A protein surface that mixes greasy side chains with charged ones poses a double problem. A binder has to cover the nonpolar parts closely while leaving each polar group either a partner or access to water. Here an antibody Fv faced such a surface, made of helix, strand and loop, on a CdiI immunity protein domain-containing protein from Pseudomonadota.

Target sequence: MTTELRYLDFDYSEDTEGHGTFDAMASTTPDKTPEVRAEIAQVLDWAEATFPHARGALDEGATWDYDLQQTHEDNPRFDTLTLSLSGTADFCAALREQFALG

Starting heavy chain (HC) and light chain (LC): VH: EVQLVESGGGLVQPGGSLRLSCAASGYNFSSYDIHWVRQAPGKGLEWVGMILPILQWTRFNPNFKDRFTISADTSKNTAYLQMNSLRAEDTAVYYCATDPRIGTNQYYWGQGTLVTVSS VL: DIQMTQSPSSLSASVGDRVTITCKSSQSLTHEIGVHNGLAWYQQKPGKAPKLLIYWANKLASGVPSRFSGSGSGTDFTLTISSLQPEDFATYYCQQAYKYPDTFGQGTKVEIK

Computed backbone of the complex, before any changes:
């Protein structure tokens, strides 16, 4: 089942071990921040449901991990959320399929 | 050193309300789920719910969803469990716990705070 | 909800004994794509918070002695203590974190014979 994303647009990179990283940034006016957070939550909830209790350091045997940062600017007012997802080849393939990523 | 310290427990009458706090230190509080787990005297462990602080996103054991809420204040590195409409069966030690993934897969627990619901 | 059933509820053993505790889940804890079982084991001593021993059914948590091991997959899981030590007398809980709500087994109390 494929879910389209409104705010997150991922760029992909891969290391020599076949572990991949998807990086996305969403910069929006603050009134949209709840919608961006909800979309990020949808992605993370999918990851936990699909690879339960498998989050952590990939070099310790985990299947996936994430990093999430938020910054805010006042002039002009923007919130920026940055999501990085990393994982094994199986995780990366599943993520691409779920969210129709190229 | 990762530390979690619960506070706010005490004696409360049935139907009353109480807010528990879980003060966290030694890791990036915003980035990791924090869980509430309770243990009635002489009984086993029961999961209450969790929050991912940066997203303010919660999940609850259905038994508690209508009476309990979980929140977090990232500026104070503190999670909260708001308990309303308390009943005698809510008497328990309440723990908070987290797995901050600091180089190892360890799960850190606080020491717990006792809530007694009694007339 | 996924129900977790431990057995036995209690046992008595001597220092040096091999101890085996089982945990059964009401549905599989293994995702078709994932290789990890969403099953953990905890140790709890009276008046103390639980301590994680095993995660992903068979991975030893940091700082936990190698005499502890976990095995099993799907619905059937086992915690083994290969040579029981005096500090191992405690109550042990399994926990699934495969699907919300997280659930725990009822516990197994290990006592000195």
């Amino acid at each position: 089942m494929t879910t389209e994303l409104r705010y997150l647009d991922f760029d992909y990179s891969e290391d020599t071990e076949g572990h991949g990283t998807f990086d996305a940034m969403a910069s929006t006016t603050p009134d949209k921040t709840p919608e961006v957070r909800a979309e990020i939550a949808q992605v993370l909830d999918w990851a936990e449901a699909t690879f339960p209790h498998a989050r952590g350091a990939l070099d310790e045997g985990a299947t996936w991990d994430y990093d999430l940062q938020q910054t805010h600017e006042d002039n002009p007012r923007f919130d920026t959320l940055t999501l990085s997802l990393s994982g094994t080849a199986d995780f990366c393939a599943a993520l691409r399929e779920q969210f129709a990523l190229g | 050193e990762v530390q979690l310290v619960e506070s706010g427990g005490g004696l409360v009458q049935p139907g009353g309300s109480l807010r528990l706090s879980c003060a966290a230190s030694g890791y990036n509080f915003s980035s990791y789920d924090i869980h509430w787990v309770r243990q009635a005297p002489g009984k086993g462990l029961e999961w209450v719910g969790m929050i991912l602080p940066i997203l303010q996103w919660t999940r609850f054991n259905p038994n508690f969803k209508d009476r309990f809420t979980i929140s977090a204040d990232t500026s104070k590195n503190t999670a909260y469990l708001q308990m309303n409409s308390l009943r005698a069966e809510d008497t328990a030690v309440y723990y908070c716990a987290t797995d901050p993934r600091i180089g190892t897969n360890q799960y850190y627990w606080g020491q717990g705070t006792l809530v007694t619901v009694s007339s | 909800d996924i129900q977790m059933t431990q057995s036995p509820s209690s046992l008595s053993a001597s220092v040096g004994d091999r101890v085996t505790i089982t945990c059964k889940s009401s549905q599989s804890l293994t995702h078709e794509i994932g290789v990890h079982n969403g099953l953990a084991w905890y140790q709890q001593k009276p008046g103390k918070a639980p301590k994680l021993l095993i995660y992903w059914a068979n991975k030893l948590a940091s700082g936990v002695p190698s005499r502890f091991s976990g095995s099993g997959s799907g619905t059937d899981f086992t915690l083994t203590i290969s040579s029981l030590q005096p500090e191992d007398f405690a109550t042990y809980y399994c926990q699934q974190a495969y699907k919300y709500p997280d659930t725990f087994g009822q516990g197994t109390k290990v006592e000195i014979k």

All structures and binding outcomes below were computed, and none was measured in an experiment. Numbering runs sequentially along each chain, without an antibody numbering scheme. Binder residues carry HC or LC, and unprefixed residues belong to the target. In each round a script made one or two swaps in the parent sequence, meaning the best design up to that point. The starting design could not be placed on the target with confidence.

Round 1 made HC L55A, in CDR-H2, and the binder was predicted to bind worse than the parent sequence. Alanine cut a branched hydrophobic side chain down to a methyl group. Neither version had a dependable pose, so no particular contact could be blamed, and leucine stayed.

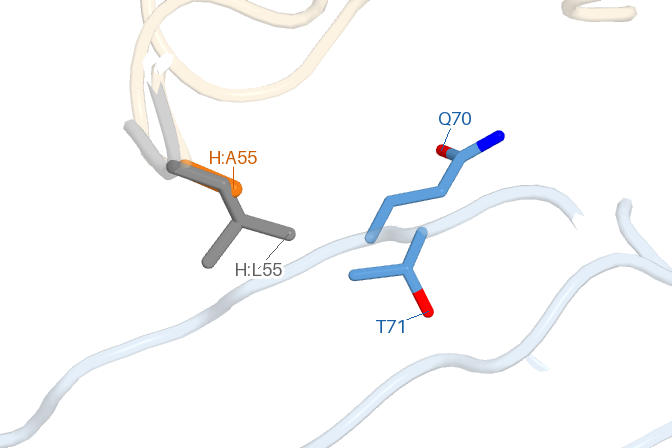
HC L55A near Gln70 and Thr71, with the old binder laid onto the new pose; in the close-ups the old side chain is gray, the new one orange and target residues blue. Dashes in these pictures mark polar contacts in a single prediction; the text follows the consensus of the predictions, so the two can differ.

Round 2 tried HC L55F, a mutant expected to bind less avidly than the parent sequence. Phenylalanine kept the position hydrophobic but made it larger and flatter. The placement remained uncertain, leaving no contacts to explain the decline, and the swap was dropped.

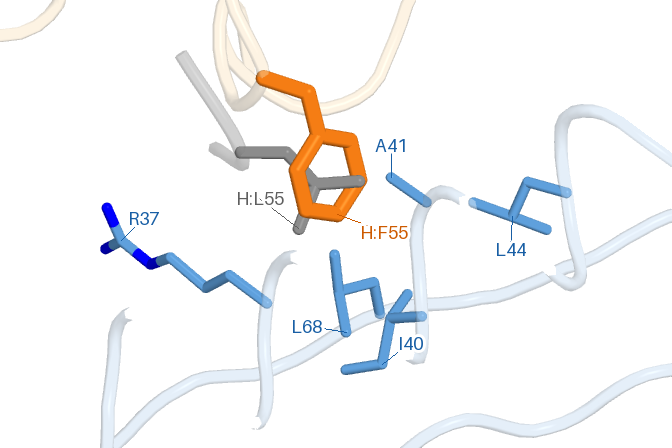
HC L55F with target residues Arg37, Ile40, Ala41, Leu44 and Leu68.

Round 3 combined HC L52H + LC Y98D, and one would have expected weaker binding from this variant. It put a polar ring into CDR-H2 and a negative charge into CDR-L3. Without a reliable pose or a test of either swap alone, the cause stayed open. Neither was kept.

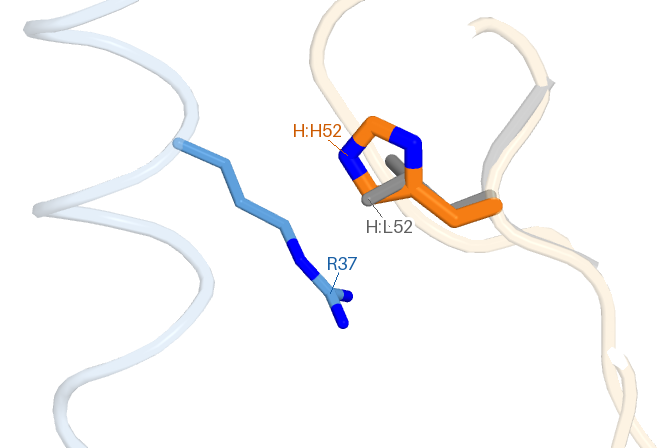
HC L52H near Arg37, with the old binder laid onto the new pose.

Round 4 paired HC L55F + LC Y98R, which made a poorer predicted binder than the parent sequence. The pose was again unresolved. Since HC L55F had already lost on its own, the result said little about arginine in CDR-L3, and both swaps were discarded.

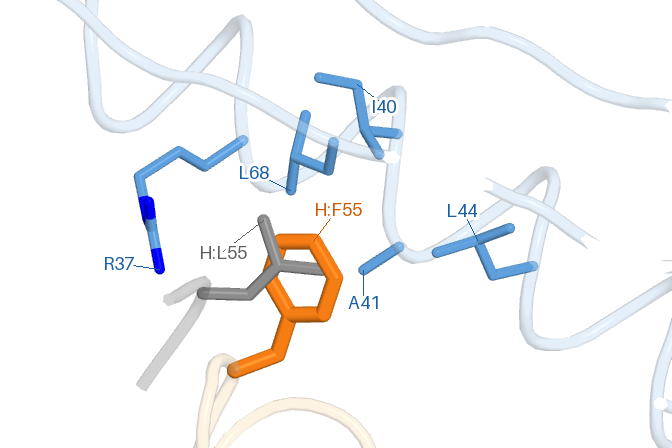
HC L55F, one of the paired swaps, with Arg37, Ile40, Ala41, Leu44 and Leu68.

Round 5 introduced LC I33V + LC Y98G, and predicted affinity increased. The binder now settled into a credible pose, with LC Val33 of CDR-L1 resting against Phe51 and LC Gly98 grazing Pro52 and His53. Both swaps removed bulk, which may have let the light chain approach this target loop, although neither could be credited separately. The pair entered the parent sequence.

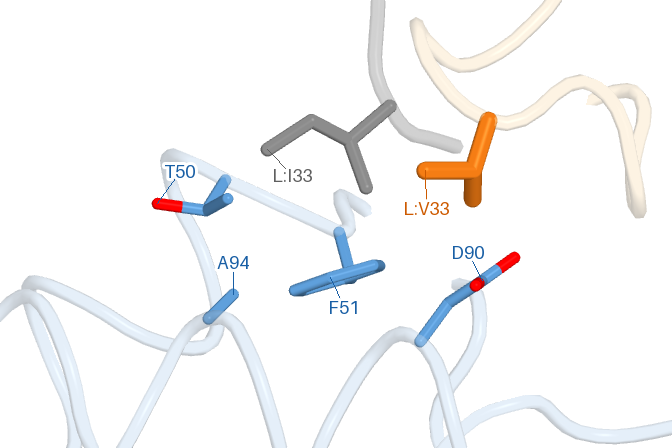
LC I33V with target residues Thr50, Phe51, Asp90 and Ala94.

Round 6 tested HC L55W, which was computed to destabilize the complex severely. In the parent sequence, HC Leu55 nestled against Arg37, Ile40 and Ala41 of the target helix and Leu68 of a strand. With tryptophan, the model could no longer place the binder reliably. Together with the alanine and phenylalanine results, this suggested a hydrophobic niche sized for leucine, underfilled by a methyl group and ill suited to rings. Leucine was retained.

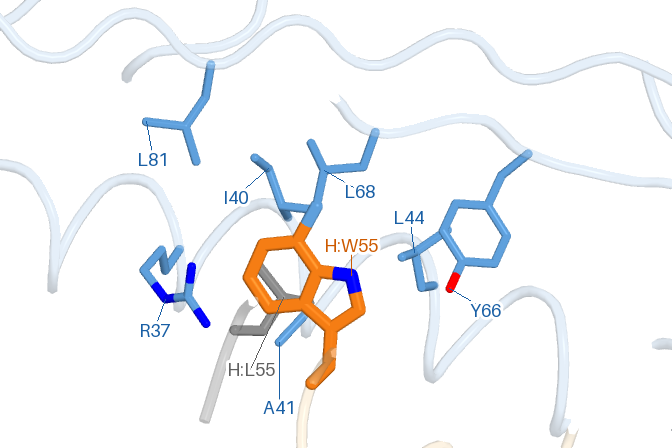
HC L55W among Arg37, Ile40, Ala41, Leu44, Tyr66, Leu68 and Leu81.

Round 7 put LC V35S in place, and the binder was predicted to bind about as well as before. Neither valine nor serine at this CDR-L1 position made lasting contact with the target, so trading a greasy side chain for a hydroxyl probably had little to act on. The parent sequence was unchanged.

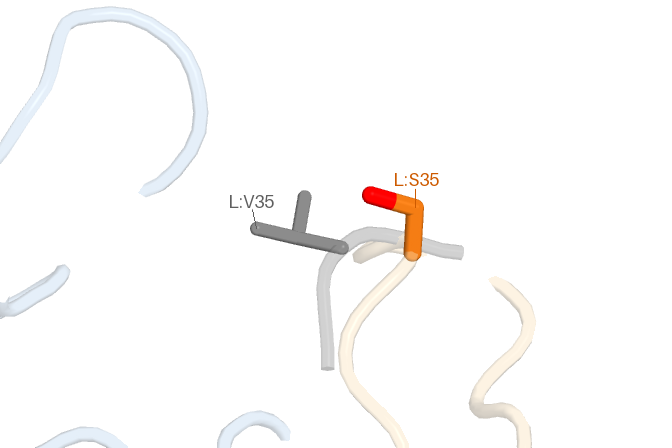
LC V35S, with the old binder laid onto the new pose and no target residue close enough to draw.

Round 8 made LC H31G, a mutant predicted to bind more avidly than the parent sequence. LC His31, in CDR-L1, had hydrogen-bonded to the backbone of Thr50 and lain against Thr50, Phe51 and Pro52, whereas glycine only brushed Pro52. Elsewhere, LC Leu29 came to rest on His53, LC Gln96 hydrogen-bonded to it, and LC Trp56 leaned on Glu60. Lost in exchange were the packing of LC Ala97 on His53 and the hydrogen bonds from LC Trp56 to the His53 backbone and from the HC Ser31 backbone to Tyr66.

A residue with good contacts can still hold its neighbors away from better ones, and the small, flexible glycine may have relieved such a constraint. The swap was carried forward.

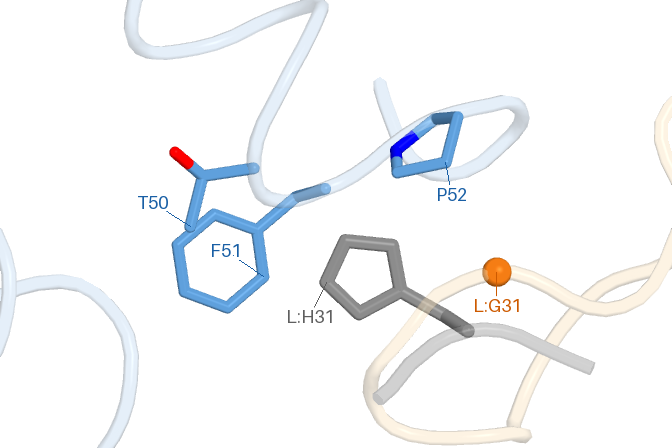
LC H31G beside Thr50, Phe51 and Pro52.

Round 9 tried LC V35P, from which one would have expected much weaker binding. LC Val35 had only skimmed Gly61, yet with proline the pose became unreliable. Because serine had been tolerated here, the likely problem was the backbone: proline restricts its angles and removes its amide hydrogen, which could have distorted CDR-L1. Valine stayed.

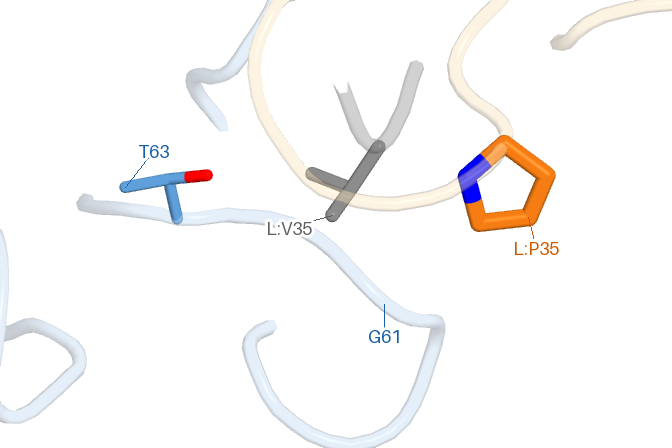
LC V35P near Gly61 and Thr63.

Round 10 tested LC A97L, in CDR-L3, which gave a poorer binder than the parent sequence in the model. Leucine kept alanine's backbone hydrogen bond to His53 and added packing against it, while LC Trp56 and LC Gly98 also gained hydrogen bonds to that residue. However, LC Leu29 and LC Gln96 lost their hold on His53, and LC Trp56 came off Gly56. The larger side chain may have unsettled a better arrangement, and it was not kept.

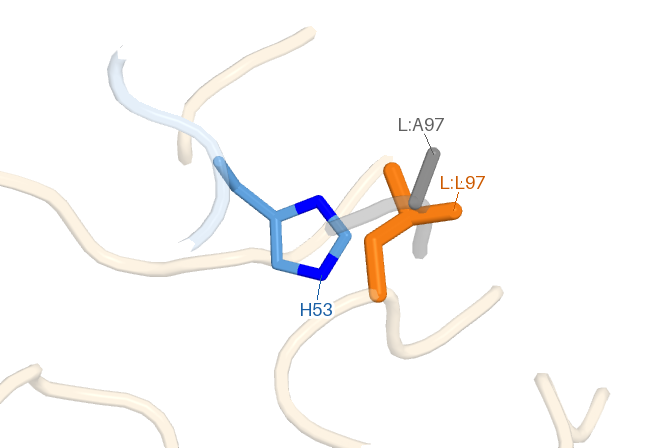
LC A97L next to His53.

Round 11 made HC R59F, and predicted affinity fell sharply. HC Arg59, in CDR-H2, had formed a salt bridge with Asp45 on the target helix. Phenylalanine offers a carboxylate neither positive charge nor a hydrogen-bond donor, and the variant had no trustworthy pose. The bridge therefore looked like an anchor, and arginine was retained.

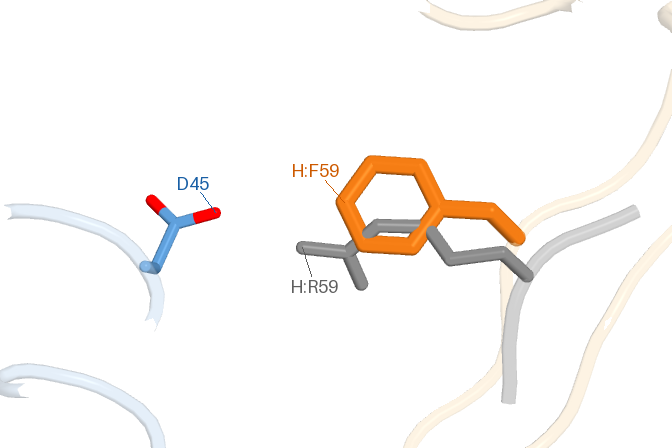
HC R59F near Asp45.

Round 12 introduced LC V33N, which was computed to stabilize the complex. Valine had packed against Phe51 and Thr63, while asparagine made only glancing contact with Thr63. In CDR-L2, LC Trp56 gained packing on Ala57 and LC Lys59 on Glu60, although LC Lys99 left Pro52. The benefit may have come from closer seating of CDR-L2, since the asparagine's own contacts did not explain it. The swap joined the parent sequence.

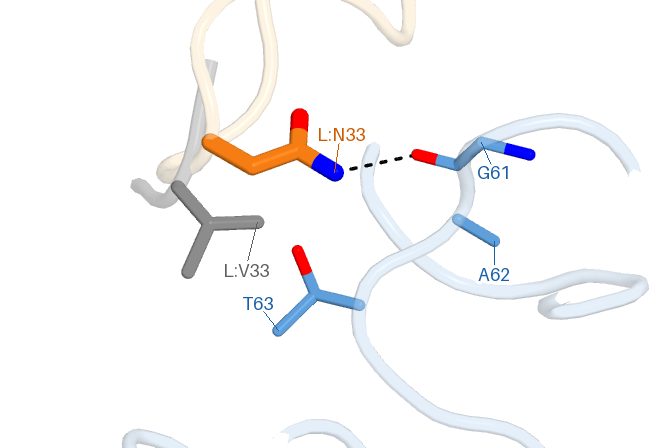
LC V33N near Gly61, Ala62 and Thr63, with the old binder laid onto the new pose.

Round 13 placed LC A97L in this updated parent sequence, and the binder was predicted to bind worse. Alanine now scarcely reached His53, whereas the leucine variant made a backbone hydrogen bond to it. The contacts did not account for the decline, but leucine had now lost on two backgrounds, and alanine stayed.

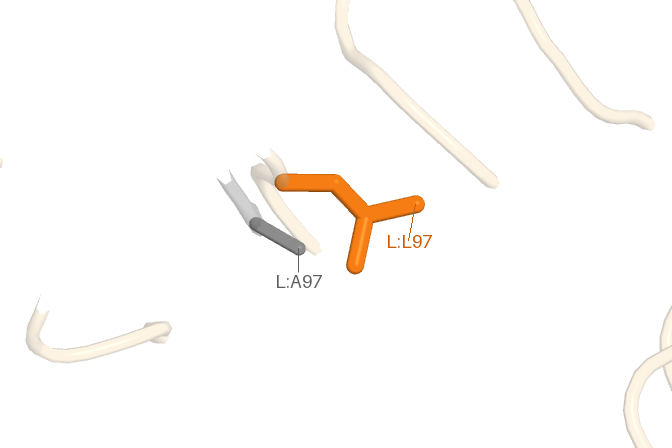
LC A97L, with no target residue close enough to draw.

Round 14 tried HC T104S, a mutant expected to bind about as avidly as the parent sequence. Neither side chain at this CDR-H3 position engaged the target consistently. LC Tyr55 gained packing on Glu60 and LC His36 lost it on Gly61, apparently an even trade. Threonine was kept.

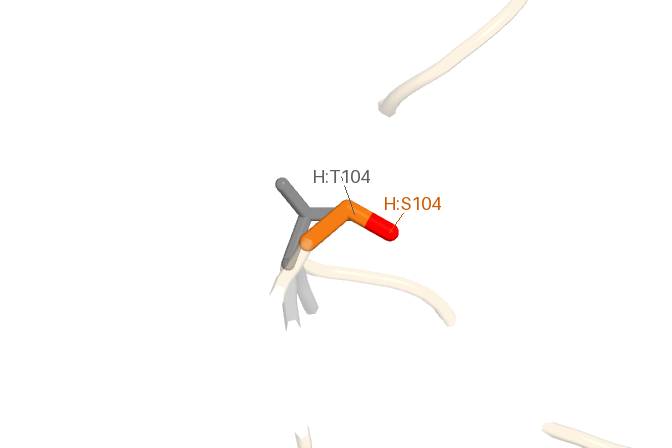
HC T104S, with no target residue near enough to be shown.

Round 15 made LC L29N, a variant one would have expected to bind far more weakly. LC Leu29 had lain against His53, which asparagine hardly touched. LC His36 moved its hydrogen bond from the backbone of His53 to that of Gly61, HC Ile54 left Leu81, and HC Arg101 lost its bond to the Tyr66 backbone. New contacts from HC Ser31 to Tyr66 and from LC Asn33 to Phe51 did not compensate. Nonpolar cover for His53 seemed to help position both chains, and leucine remained.

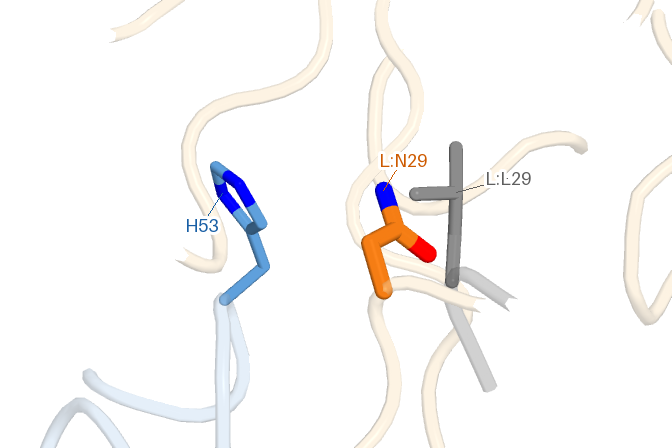
LC L29N beside His53, with the old binder laid onto the new pose.

Round 16 combined HC Q56E + LC A97L, which made a much poorer predicted binder than the parent sequence. In CDR-H2, glutamate turned a slight contact with Arg37 into a salt bridge, while LC Leu97, like alanine, only grazed His53. The light chain gained hydrogen bonds to Thr63 and the backbones of Glu60 and Gly61. Yet HC Ile54 lost Leu81, HC Arg101 lost the Tyr66 backbone, and LC Leu29 lost His53. The drop exceeded that of LC A97L alone, suggesting that glutamate added a cost in this pairing despite its bridge. Both swaps were dropped.

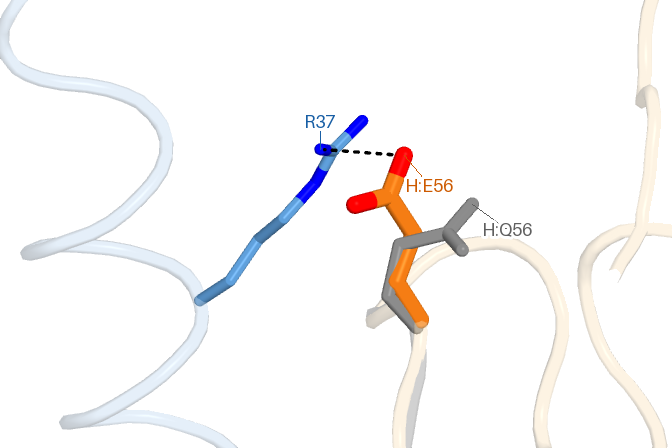
HC Q56E near Arg37.

Round 17 paired HC I54L + LC A97L, and predicted affinity decreased. In CDR-H2, HC Leu54 kept isoleucine's backbone hydrogen bond to Arg37 and its packing on Leu68 and Gln70, but lost Gln69 and Leu81. The pose shifted, and LC Leu97, LC Trp56, LC His36 and HC Ser31 picked up hydrogen bonds. Meanwhile HC Arg101 gave up its salt bridge with Asp65 and its bond to Tyr66, and LC Leu29 left His53. As LC A97L was unfavorable alone, the share of HC I54L remained unclear. Neither was adopted.

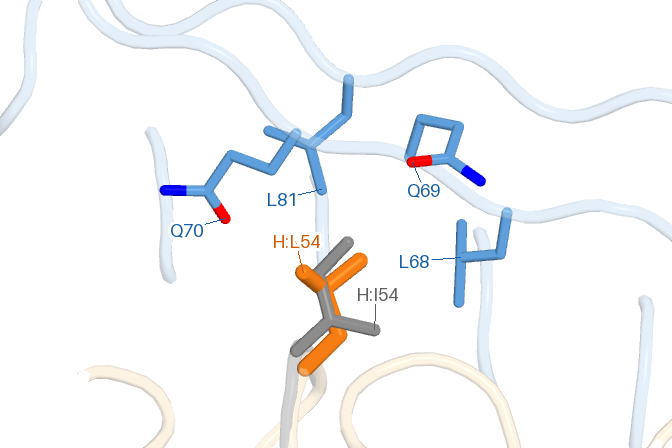
HC I54L with Leu68, Gln69, Gln70 and Leu81.

The best design overall was the parent sequence established in round 12, which differed from the start by LC H31G + LC I33N + LC Y98G. It was predicted to bind far better than the starting design, with moderate confidence in the modelled interface.

Final sequences: VH: EVQLVESGGGLVQPGGSLRLSCAASGYNFSSYDIHWVRQAPGKGLEWVGMILPILQWTRFNPNFKDRFTISADTSKNTAYLQMNSLRAEDTAVYYCATDPRIGTNQYYWGQGTLVTVSS VL: DIQMTQSPSSLSASVGDRVTITCKSSQSLTGENGVHNGLAWYQQKPGKAPKLLIYWANKLASGVPSRFSGSGSGTDFTLTISSLQPEDFATYYCQQAGKYPDTFGQGTKVEIK

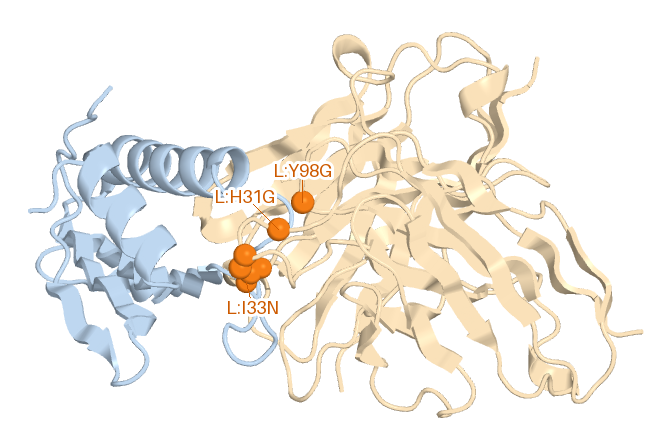
The whole final complex, with the target pale blue, the binder pale orange and side chains that differ from the start shown as orange spheres.

Against the target's helix and strands, the predictions favored fitted aliphatic side chains flanked by positive charges. HC Leu55 suited the niche at Arg37, Ile40, Ala41 and Leu68, and HC Arg59 paired with Asp45. Less directly tested were HC Ile54 reaching Leu81, HC Trp57 covering Ala41 and Leu44 while bonding to Asp45, and HC Arg101 engaging Asp65 and the Tyr66 backbone despite the like charge of nearby Arg55. HC Asn28 and HC Ser31 added hydrogen bonds along the strand.

Against the target's loop, the predictions favored hydrophobic LC Leu29 on His53, supported by hydrogen bonds from LC Gln96 and LC His36. LC Tyr55, LC Trp56 and LC Lys59 gathered around Glu60, and LC Glu32 lay on Phe51. Nearby, the model preferred small or polar residues: LC Gly31, LC Asn33, LC Ala97 and, with less direct evidence, LC Gly98. It disfavored alanine or aromatic rings at HC 55, phenylalanine in place of HC Arg59, asparagine at LC 29, proline at LC 35 and leucine at LC 97. A new hydrogen bond or salt bridge was no guarantee of better predicted binding, especially when established contacts slipped elsewhere.